Researcher: The target is a nitroreductase from Phytohabitans, possibly a single domain of it: MASGDGSGRHTALVDRLVLTALRTPVLNAVLDHGLCQLRYRGRRTGRPVALPVQYARHGADVVVYVGAAAGKSWWRNFATPYPVEVEVRGERYTGIGRLVRAGTPDRARISDIYRGQHPRARFVDTDPFVHIALRPERGRQA

The starting design is a 75-residue minibinder: DEEEEAAEELSNAWMSLIEAFFEIAQATIEQILSLLEALGASEEEQEEIIEEALDGFDEILEKMYNLAEKSADDD

This is the structural model for those sequences.
Amino acid sequence: MASGDGSGRHTALVDRLVLTALRTPVLNAVLDHGLCQLRYRGRRTGRPVALPVQYARHGADVVVYVGAAAGKSWWRNFATPYPVEVEVRGERYTGIGRLVRAGTPDRARISDIYRGQHPRARFVDTDPFVHIALRPERGRQA
Amino acid sequence: DEEEEAAEELSNAWMSLIEAFFEIAQATIEQILSLLEALGASEEEQEEIIEEALDGFDEILEKMYNLAEKSADDD
């Protein structure tokens, strides 16, 4: 009979718990938005390229989803494995980027890495990911 | 060289804009939660409104990244 009071009356206590959780883990998640800069030389032109991307990371794996890829060209540079520099929060890492298209065995693992950091992300089969395998000596470049 | 510096400067400008937007989004979410608490909104009502706000911010961020990525195309 009074069960409605319990569910409807947790506003003050729940608000403090929710606010605390949002301030701690949500602020960390929101502050760790996953913004980095990719740098490389265009394979066709030899020209230097720098662009910001939203990324996710697990260990030495950096993953970028290329949304609306048909209207973009930069990702084609990674059609075969290709050197790329990743800068995040002022730290520079080197790595090898490659495309991960629909239908490859690796795509489910790569998409899981991205969704783990960006749980609201939605993927289209015709859009690739770029997977960057970071080199183990990244700290020496600072 | 001049070309490399120009590419980095443009990318840095986009990064600054995206970071500023992200900071605004964080502040907006915090204010919405504070106001909803003061108004006595239920947990379910708070979650629903925040989800809608996050959807809107995600949409704008996606457009910002798309524009930045297109500006870096070398075609």

Where does it sit?

Modeller: Its two helices lie across the target's strands, around L35, Q37 and P52. The end of helix 2 and the tail reach target K72, S73 and W74, while acidic binder residues pair with target R39, R47 and R120. Every structure and binding outcome here comes from computation, not from measurement.

Researcher: What does E8L do? In helix 1, E8 rests against target R39 and forms a salt bridge with it.

Modeller: The design is predicted to bind better and becomes the template, the base for further swaps. L8 still lies against R39, and binder I18 gains contact with target P52, as do binder E37 and Q46 with target L19. Leucine may suit the arginine's hydrocarbon stem, whereas an exposed salt bridge often contributes little.

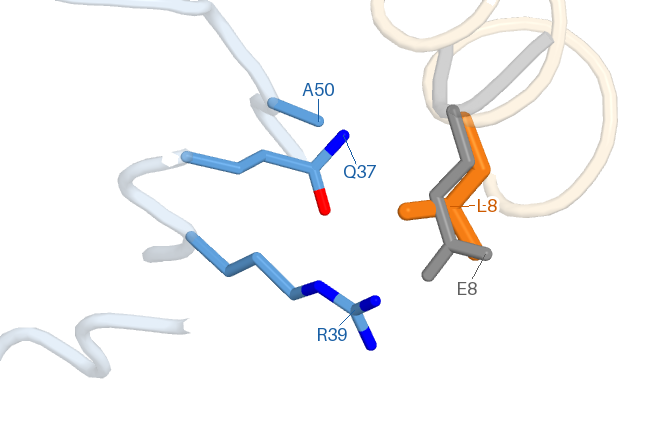
E8L beside target Q37, R39 and A50, with the old side chain gray, the new one orange and target residues blue. Here and below, any dashes link polar atoms that lie close in one sampled model; the text counts only contacts that most of the models share.

Researcher: What about S11N/I18E/K70G? S11 hydrogen-bonds to target Q37 and touches A50, I18 sits on target L35 and P52, and K70 grazes target G71 and K72.

Modeller: It ranks far worse, and the binder has no reliable placement. A charge facing hydrophobic L35 and P52 is a plausible cause, but asparagine could crowd its site and glycine could weaken helix 2. The three effects can't be separated.

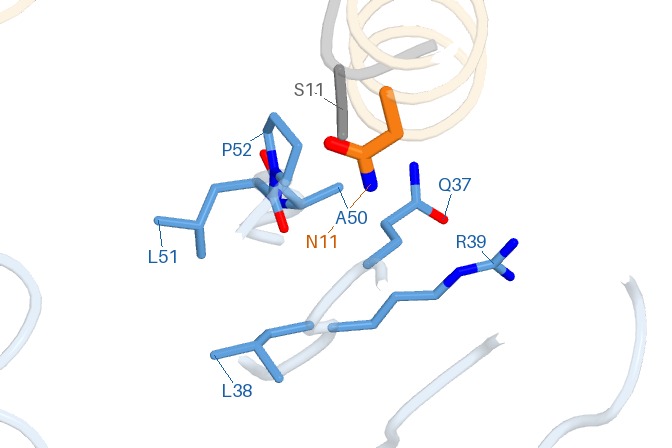
S11N, laid onto the earlier design's pose, with target Q37, R39, A50 and P52.

Researcher: M15 lies among target L35, Q37 and P52. How does M15H fare?

Modeller: Predicted binding is worse. H15 keeps L35 and P52 but loses Q37. Binder I18 also leaves P52, although binder S11 gains a hydrogen bond to the backbone of target L51. A rigid, polar ring probably fills this spot less well than flexible methionine.

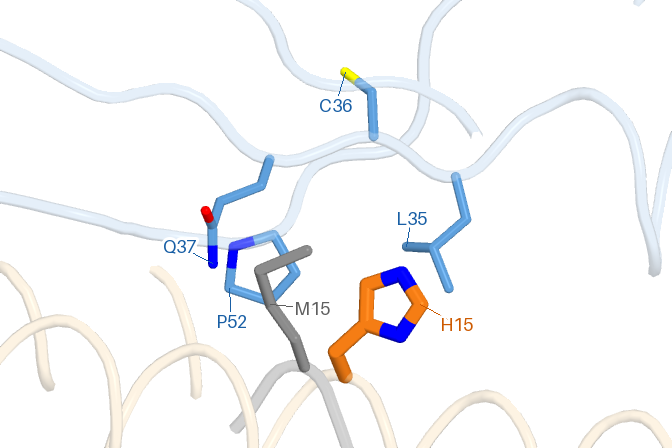
M15H with target L35, C36, Q37 and P52.

Researcher: In helix 2, E69 touches target L51, K72 and W74, with a salt bridge to K72 and a hydrogen bond to W74. What happens with E69R?

Modeller: That design ranks far worse, with no dependable docked arrangement. Arginine probably clashes in both size and chemistry: it brings a positive charge toward K72 and cannot accept a hydrogen bond from the tryptophan ring.

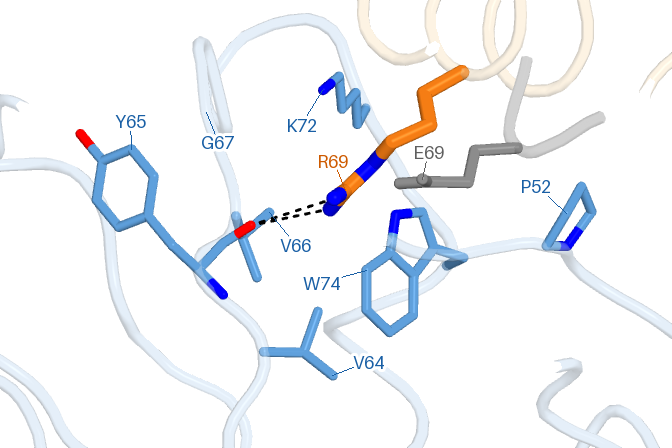
E69R with target P52, V66, K72 and W74.

Researcher: And E37I/E47W/D73R? E37 pairs with target R16 and touches L19, while E47 skims target L22. In the tail, D73 lies against target K72 and S73, hydrogen-bonding to the S73 side chain and the S73 and W74 backbone.

Modeller: It ranks about level with the template, which stays. I37 keeps L19, W47 reaches target V26, and R73 only brushes target R47 and S73. Either the aspartate's hydrogen bonds matter little, or the new packing offsets their loss.

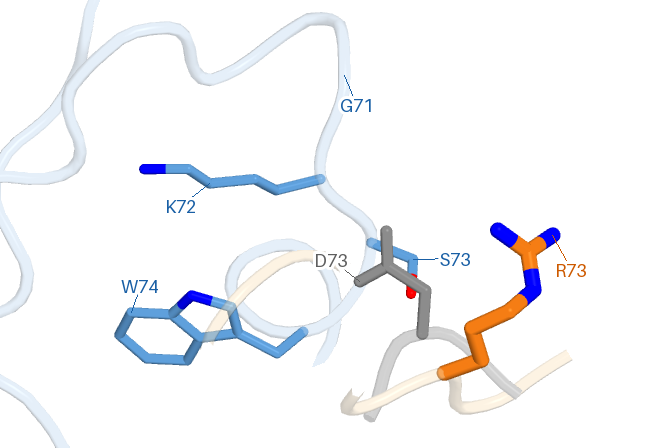
D73R with target G71, K72, S73 and W74.

Researcher: Y65 spans target L35, P52, V53 and Q54, and D74 just reaches target T45. What does Y65V/D74H give?

Modeller: A design predicted to bind far worse. V65 retains only a faint contact with Q54, while H74 settles against target R47. Binder W14 and I18 also lose P52. I suspect the missing aromatic ring, since valine is too short to cover that surface, though the tail swap may contribute.

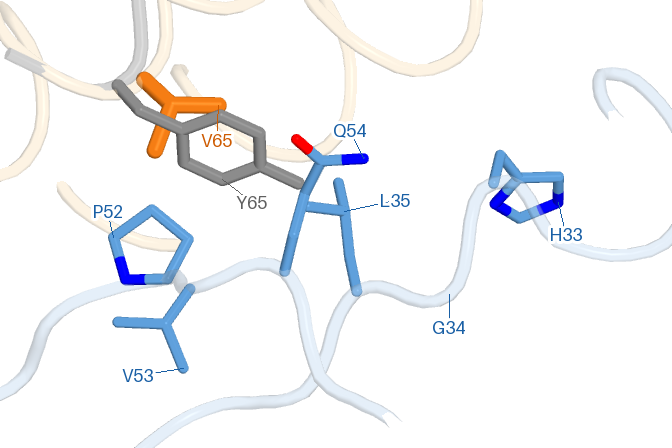
Y65V with target L35, P52, V53 and Q54.

Researcher: How about E69L, replacing the glutamate that touches target L51 and bonds to K72 and W74?

Modeller: It ranks far worse, and no convincing complex emerges. Leucine could offer packing but can make neither polar interaction. Together with E69R, this suggests the site needs a hydrogen-bond acceptor.

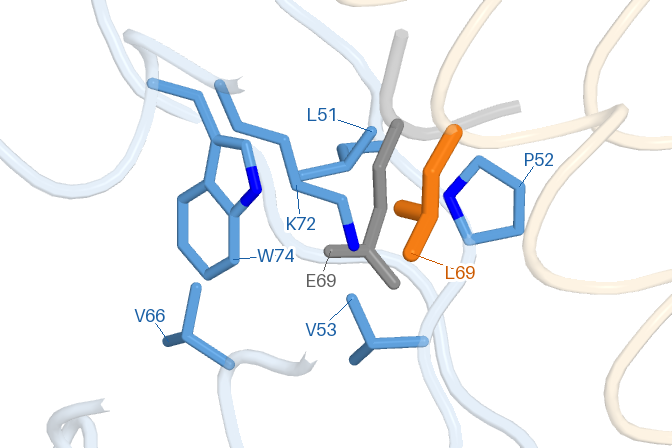
E69L with target L51, P52, K72 and W74.

Researcher: Binder E51 forms a salt bridge with target R120. What comes of E51Y?

Modeller: Predicted binding is essentially unchanged, so the swap isn't kept. Y51 trades the bridge for contact with target D15. Binder L33 gains target L19, while binder I18 slips off target L35 and P52. The gains and losses may cancel.

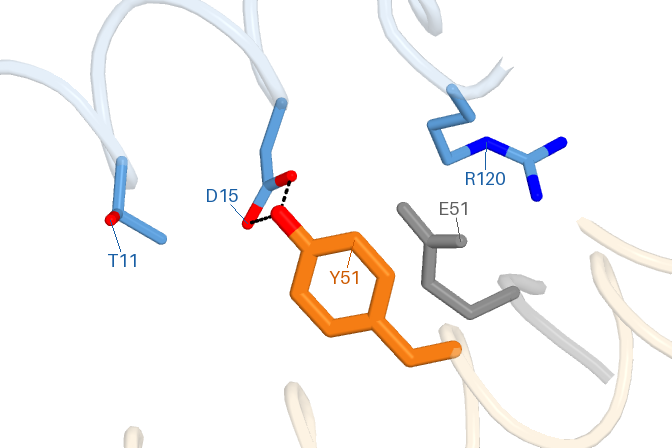
E51Y with target T11, D15 and R120.

Researcher: At the binder's C-terminus, D75 lightly touches target R44 and S73. What does D75K do?

Modeller: The design ranks about the same, and the template stands. K75 hydrogen-bonds to target R47 through its own backbone, which needs no particular side chain. A chain end can probably rearrange enough to accommodate either charge.

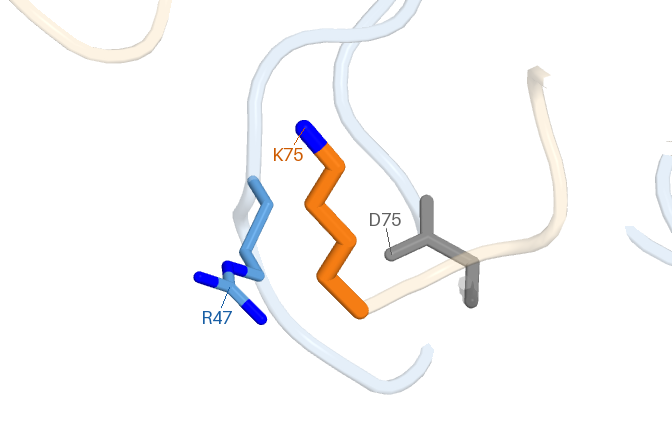
D75K with target R47, the old binder laid onto the new pose.

Researcher: What about I18G, where the isoleucine rests on target L35 and P52?

Modeller: This one is predicted to bind far worse. G18 makes no lasting contact, binder E19 loses L35, and binder Y65 loses P52. Glycine removes hydrophobic bulk and tends to loosen helices. The loosening may matter, because the E51Y design loses the same I18 contacts with little effect.

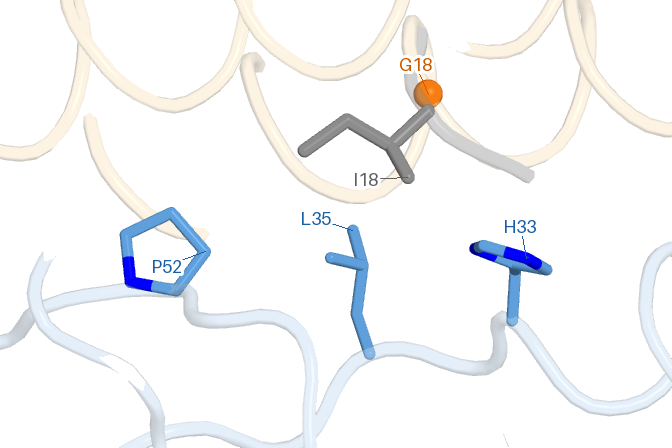
I18G with target H33, L35 and P52.

Researcher: A7 grazes target P48 and A50, and M15 sits on target L35, Q37 and P52. How does A7W/M15F compare?

Modeller: It ranks far worse. F15 keeps methionine's partners and adds target C36, while W7 only skims target R47, P48 and V49. Binder E3, L8 and W14 lose target P48, R39 and P52, respectively. The bulky rings may shift helix 1, but neither can be singled out.

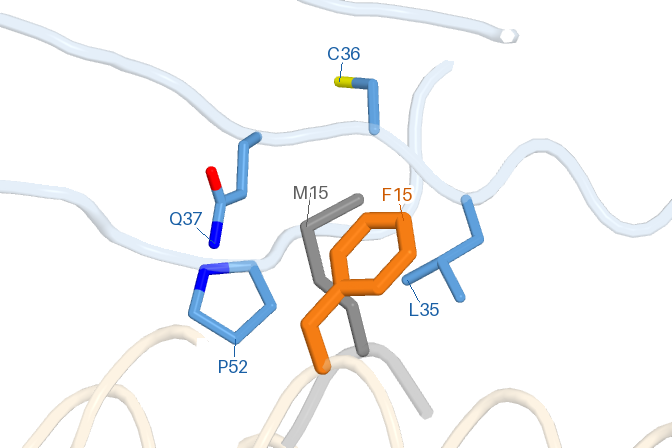
M15F with target L35, C36, Q37 and P52.

Researcher: Binder E30 leans on target L27. What about E30L?

Modeller: The ranking hardly moves, and E30 stays. Although leucine might seem a natural partner for L27, L30 makes no persistent target contact. The position appears peripheral.

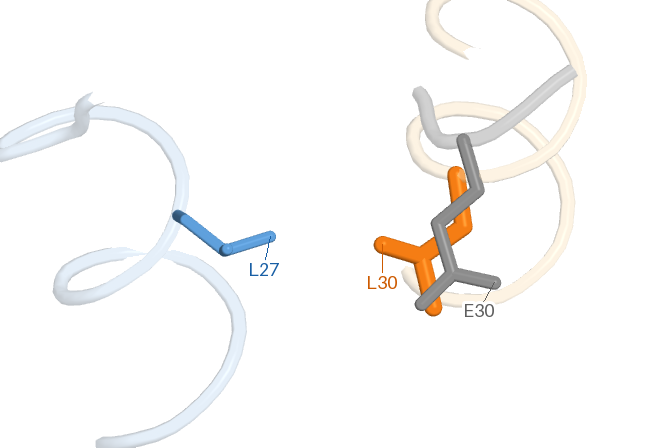
E30L with target L27.

Researcher: And D1F/L8D? D1 has a glancing contact with target R41, and L8 lies along target R39.

Modeller: Predicted binding is far worse. F1 finds no stable partner, and D8 forms a salt bridge with R39 in place of leucine's packing. That fits the idea that covering this arginine matters more than pairing with its charge. Aspartate is also a poor helix former, and D1F may share the blame.

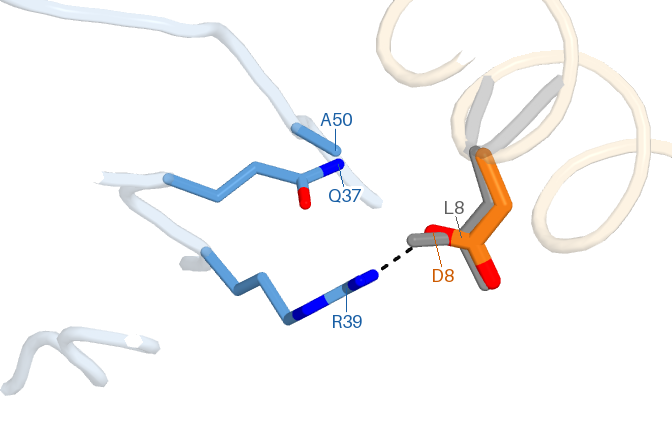
L8D with target Q37, R39 and A50.

Researcher: L54 rests against target R120. How does L54M do?

Modeller: It ranks alongside the template and isn't adopted. M54 touches R120 too, so either hydrophobic side chain seems able to do this job.

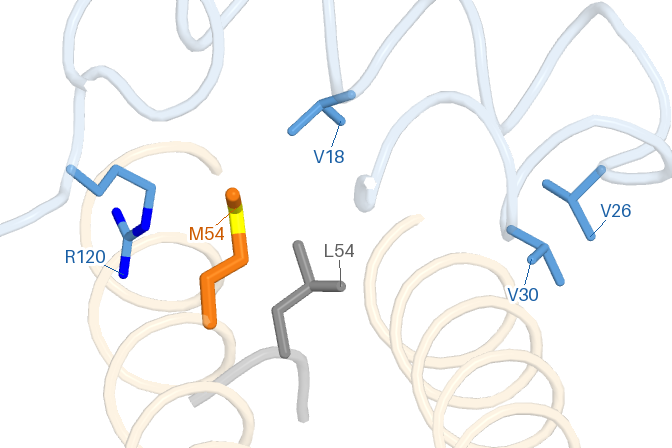
L54M with target V18, V26, V30 and R120.

Researcher: L33 contacts target R23. What does L33Y change?

Modeller: Little in predicted binding, so leucine remains. Y33 still lies against R23, and binder E19 gains a hydrogen bond to target H33, while some packing elsewhere is lost. There appears to be room for a ring, but no clear benefit.

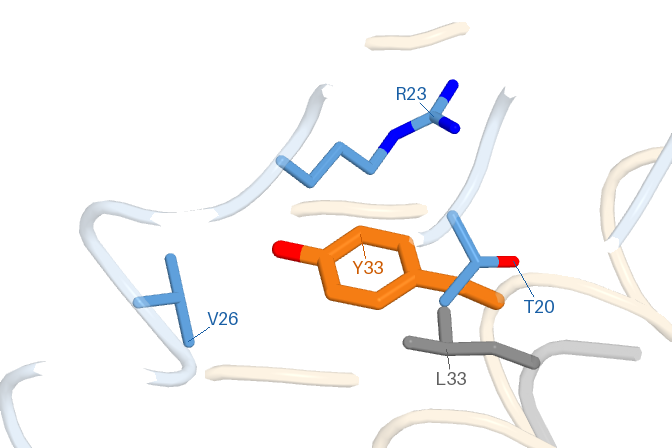
L33Y with target T20, R23 and V26.

Researcher: Neither A25 in helix 1 nor E62 in helix 2 touches the target consistently. What happens with A25E/E62Q?

Modeller: The design ranks better, and both swaps join E8L in the template. E25 hydrogen-bonds to target H33, and Q62 to target Q54. Binder F22 gains target L35, though binder D58 loses its bridge to target R120. A new polar anchor on each helix plausibly explains the gain, but their separate shares are unknown.

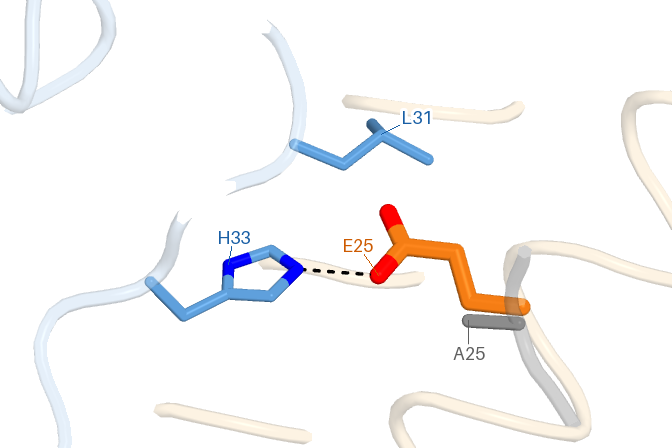
A25E with target L31 and H33.

Researcher: What about E4G/Y65F/N66H? E4 touches target P48, Y65 covers target L35, P52, V53 and Q54, and N66 touches and hydrogen-bonds to target K72.

Modeller: It is predicted to bind about as well as the new template, which stays. F65 keeps all of tyrosine's partners, G4 scarcely reaches P48, and H66 touches K72 without the hydrogen bond. Set beside the valine design, this suggests that the ring at 65 matters more than its hydroxyl.

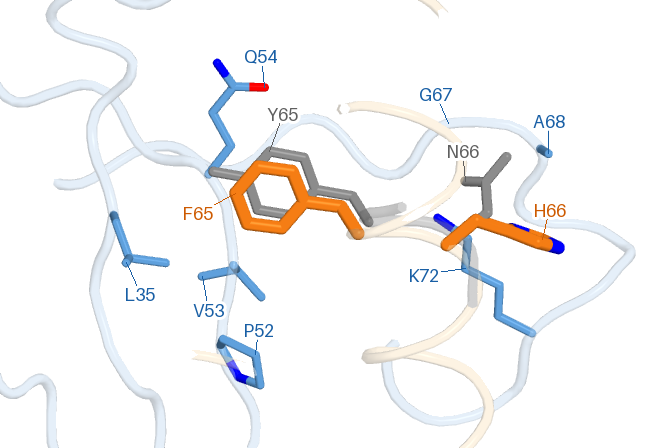
Y65F and N66H with target L35, P52, V53, Q54 and K72.

Researcher: In this template, E37 forms a salt bridge with target R23. What does E37K do?

Modeller: The rank is much the same, and the swap is left behind. K37 has no regular target contact, so that bridge seems dispensable, perhaps because it is exposed to water.

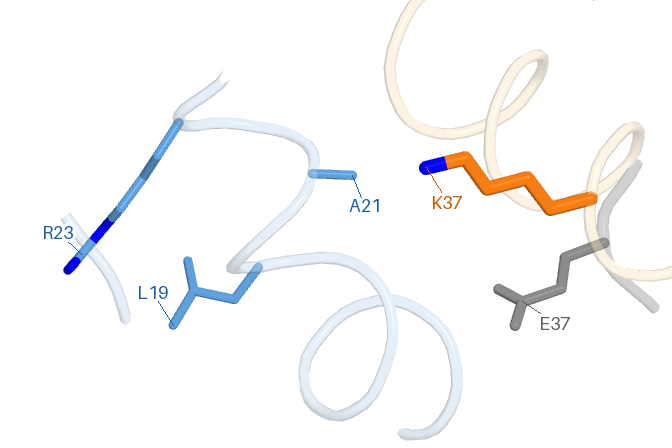
E37K with target L19, A21 and R23.

Researcher: And E47A/E51D/E69Q? Here E47 has no steady partner, E51 grazes target R120, and E69 touches target L51 while bonding to K72 and W74.

Modeller: It is predicted to bind better and becomes the template. A47 stays clear of the target, while D51 makes a salt bridge and a backbone hydrogen bond to R120. Q69 keeps the packing and hydrogen-bonds to K72, W74 and the backbone of target P52. Unlike arginine or leucine, glutamine's side chain still accepts hydrogen bonds, and unlike glutamate it also donates them. That may help, though the gain belongs to the three swaps together.

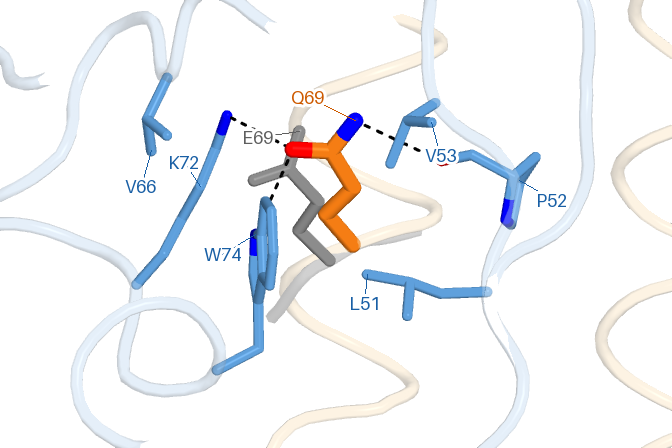
E69Q with target L51, P52, K72 and W74.

Researcher: Which design is best overall?

Modeller: The one carrying E8L/A25E/E47A/E51D/E62Q/E69Q, which ranks far better than the start and has a confidently predicted interface: DEEEEAALELSNAWMSLIEAFFEIEQATIEQILSLLEALGASEEEQAEIIDEALDGFDEILQKMYNLAQKSADDD

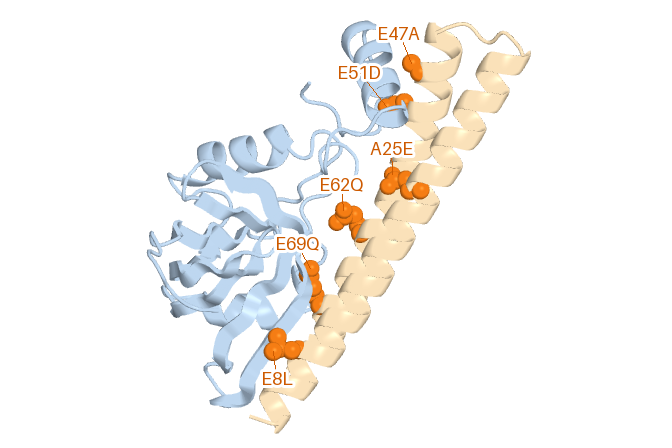
The final complex, with the target pale blue, the binder pale orange and side chains that differ from the start as orange spheres.

Researcher: So what does this target want from a binder?

Modeller: The predictions favor hydrophobic cover over target L35 and P52, supplied by binder M15, I18 and an aromatic ring at 65, along with leucine at 8 against target R39. Binder position 69 appears to need a hydrogen-bond acceptor, glutamate or glutamine, facing target K72 and W74. Around that core, the better-ranked designs pair binder E25, Q62 and D51 with target H33, Q54 and R120, respectively, although none of those swaps appears alone.

Binder positions 30, 33, 37, 54 and 75 tolerate the swaps seen here. The predictions disfavor histidine at 15, glycine at 18, and arginine or leucine at 69. Less certainly, because the evidence comes from combined swaps, they also disfavor aspartate at 8, a charge at 18, valine at 65, and large rings at 7 and 15 together.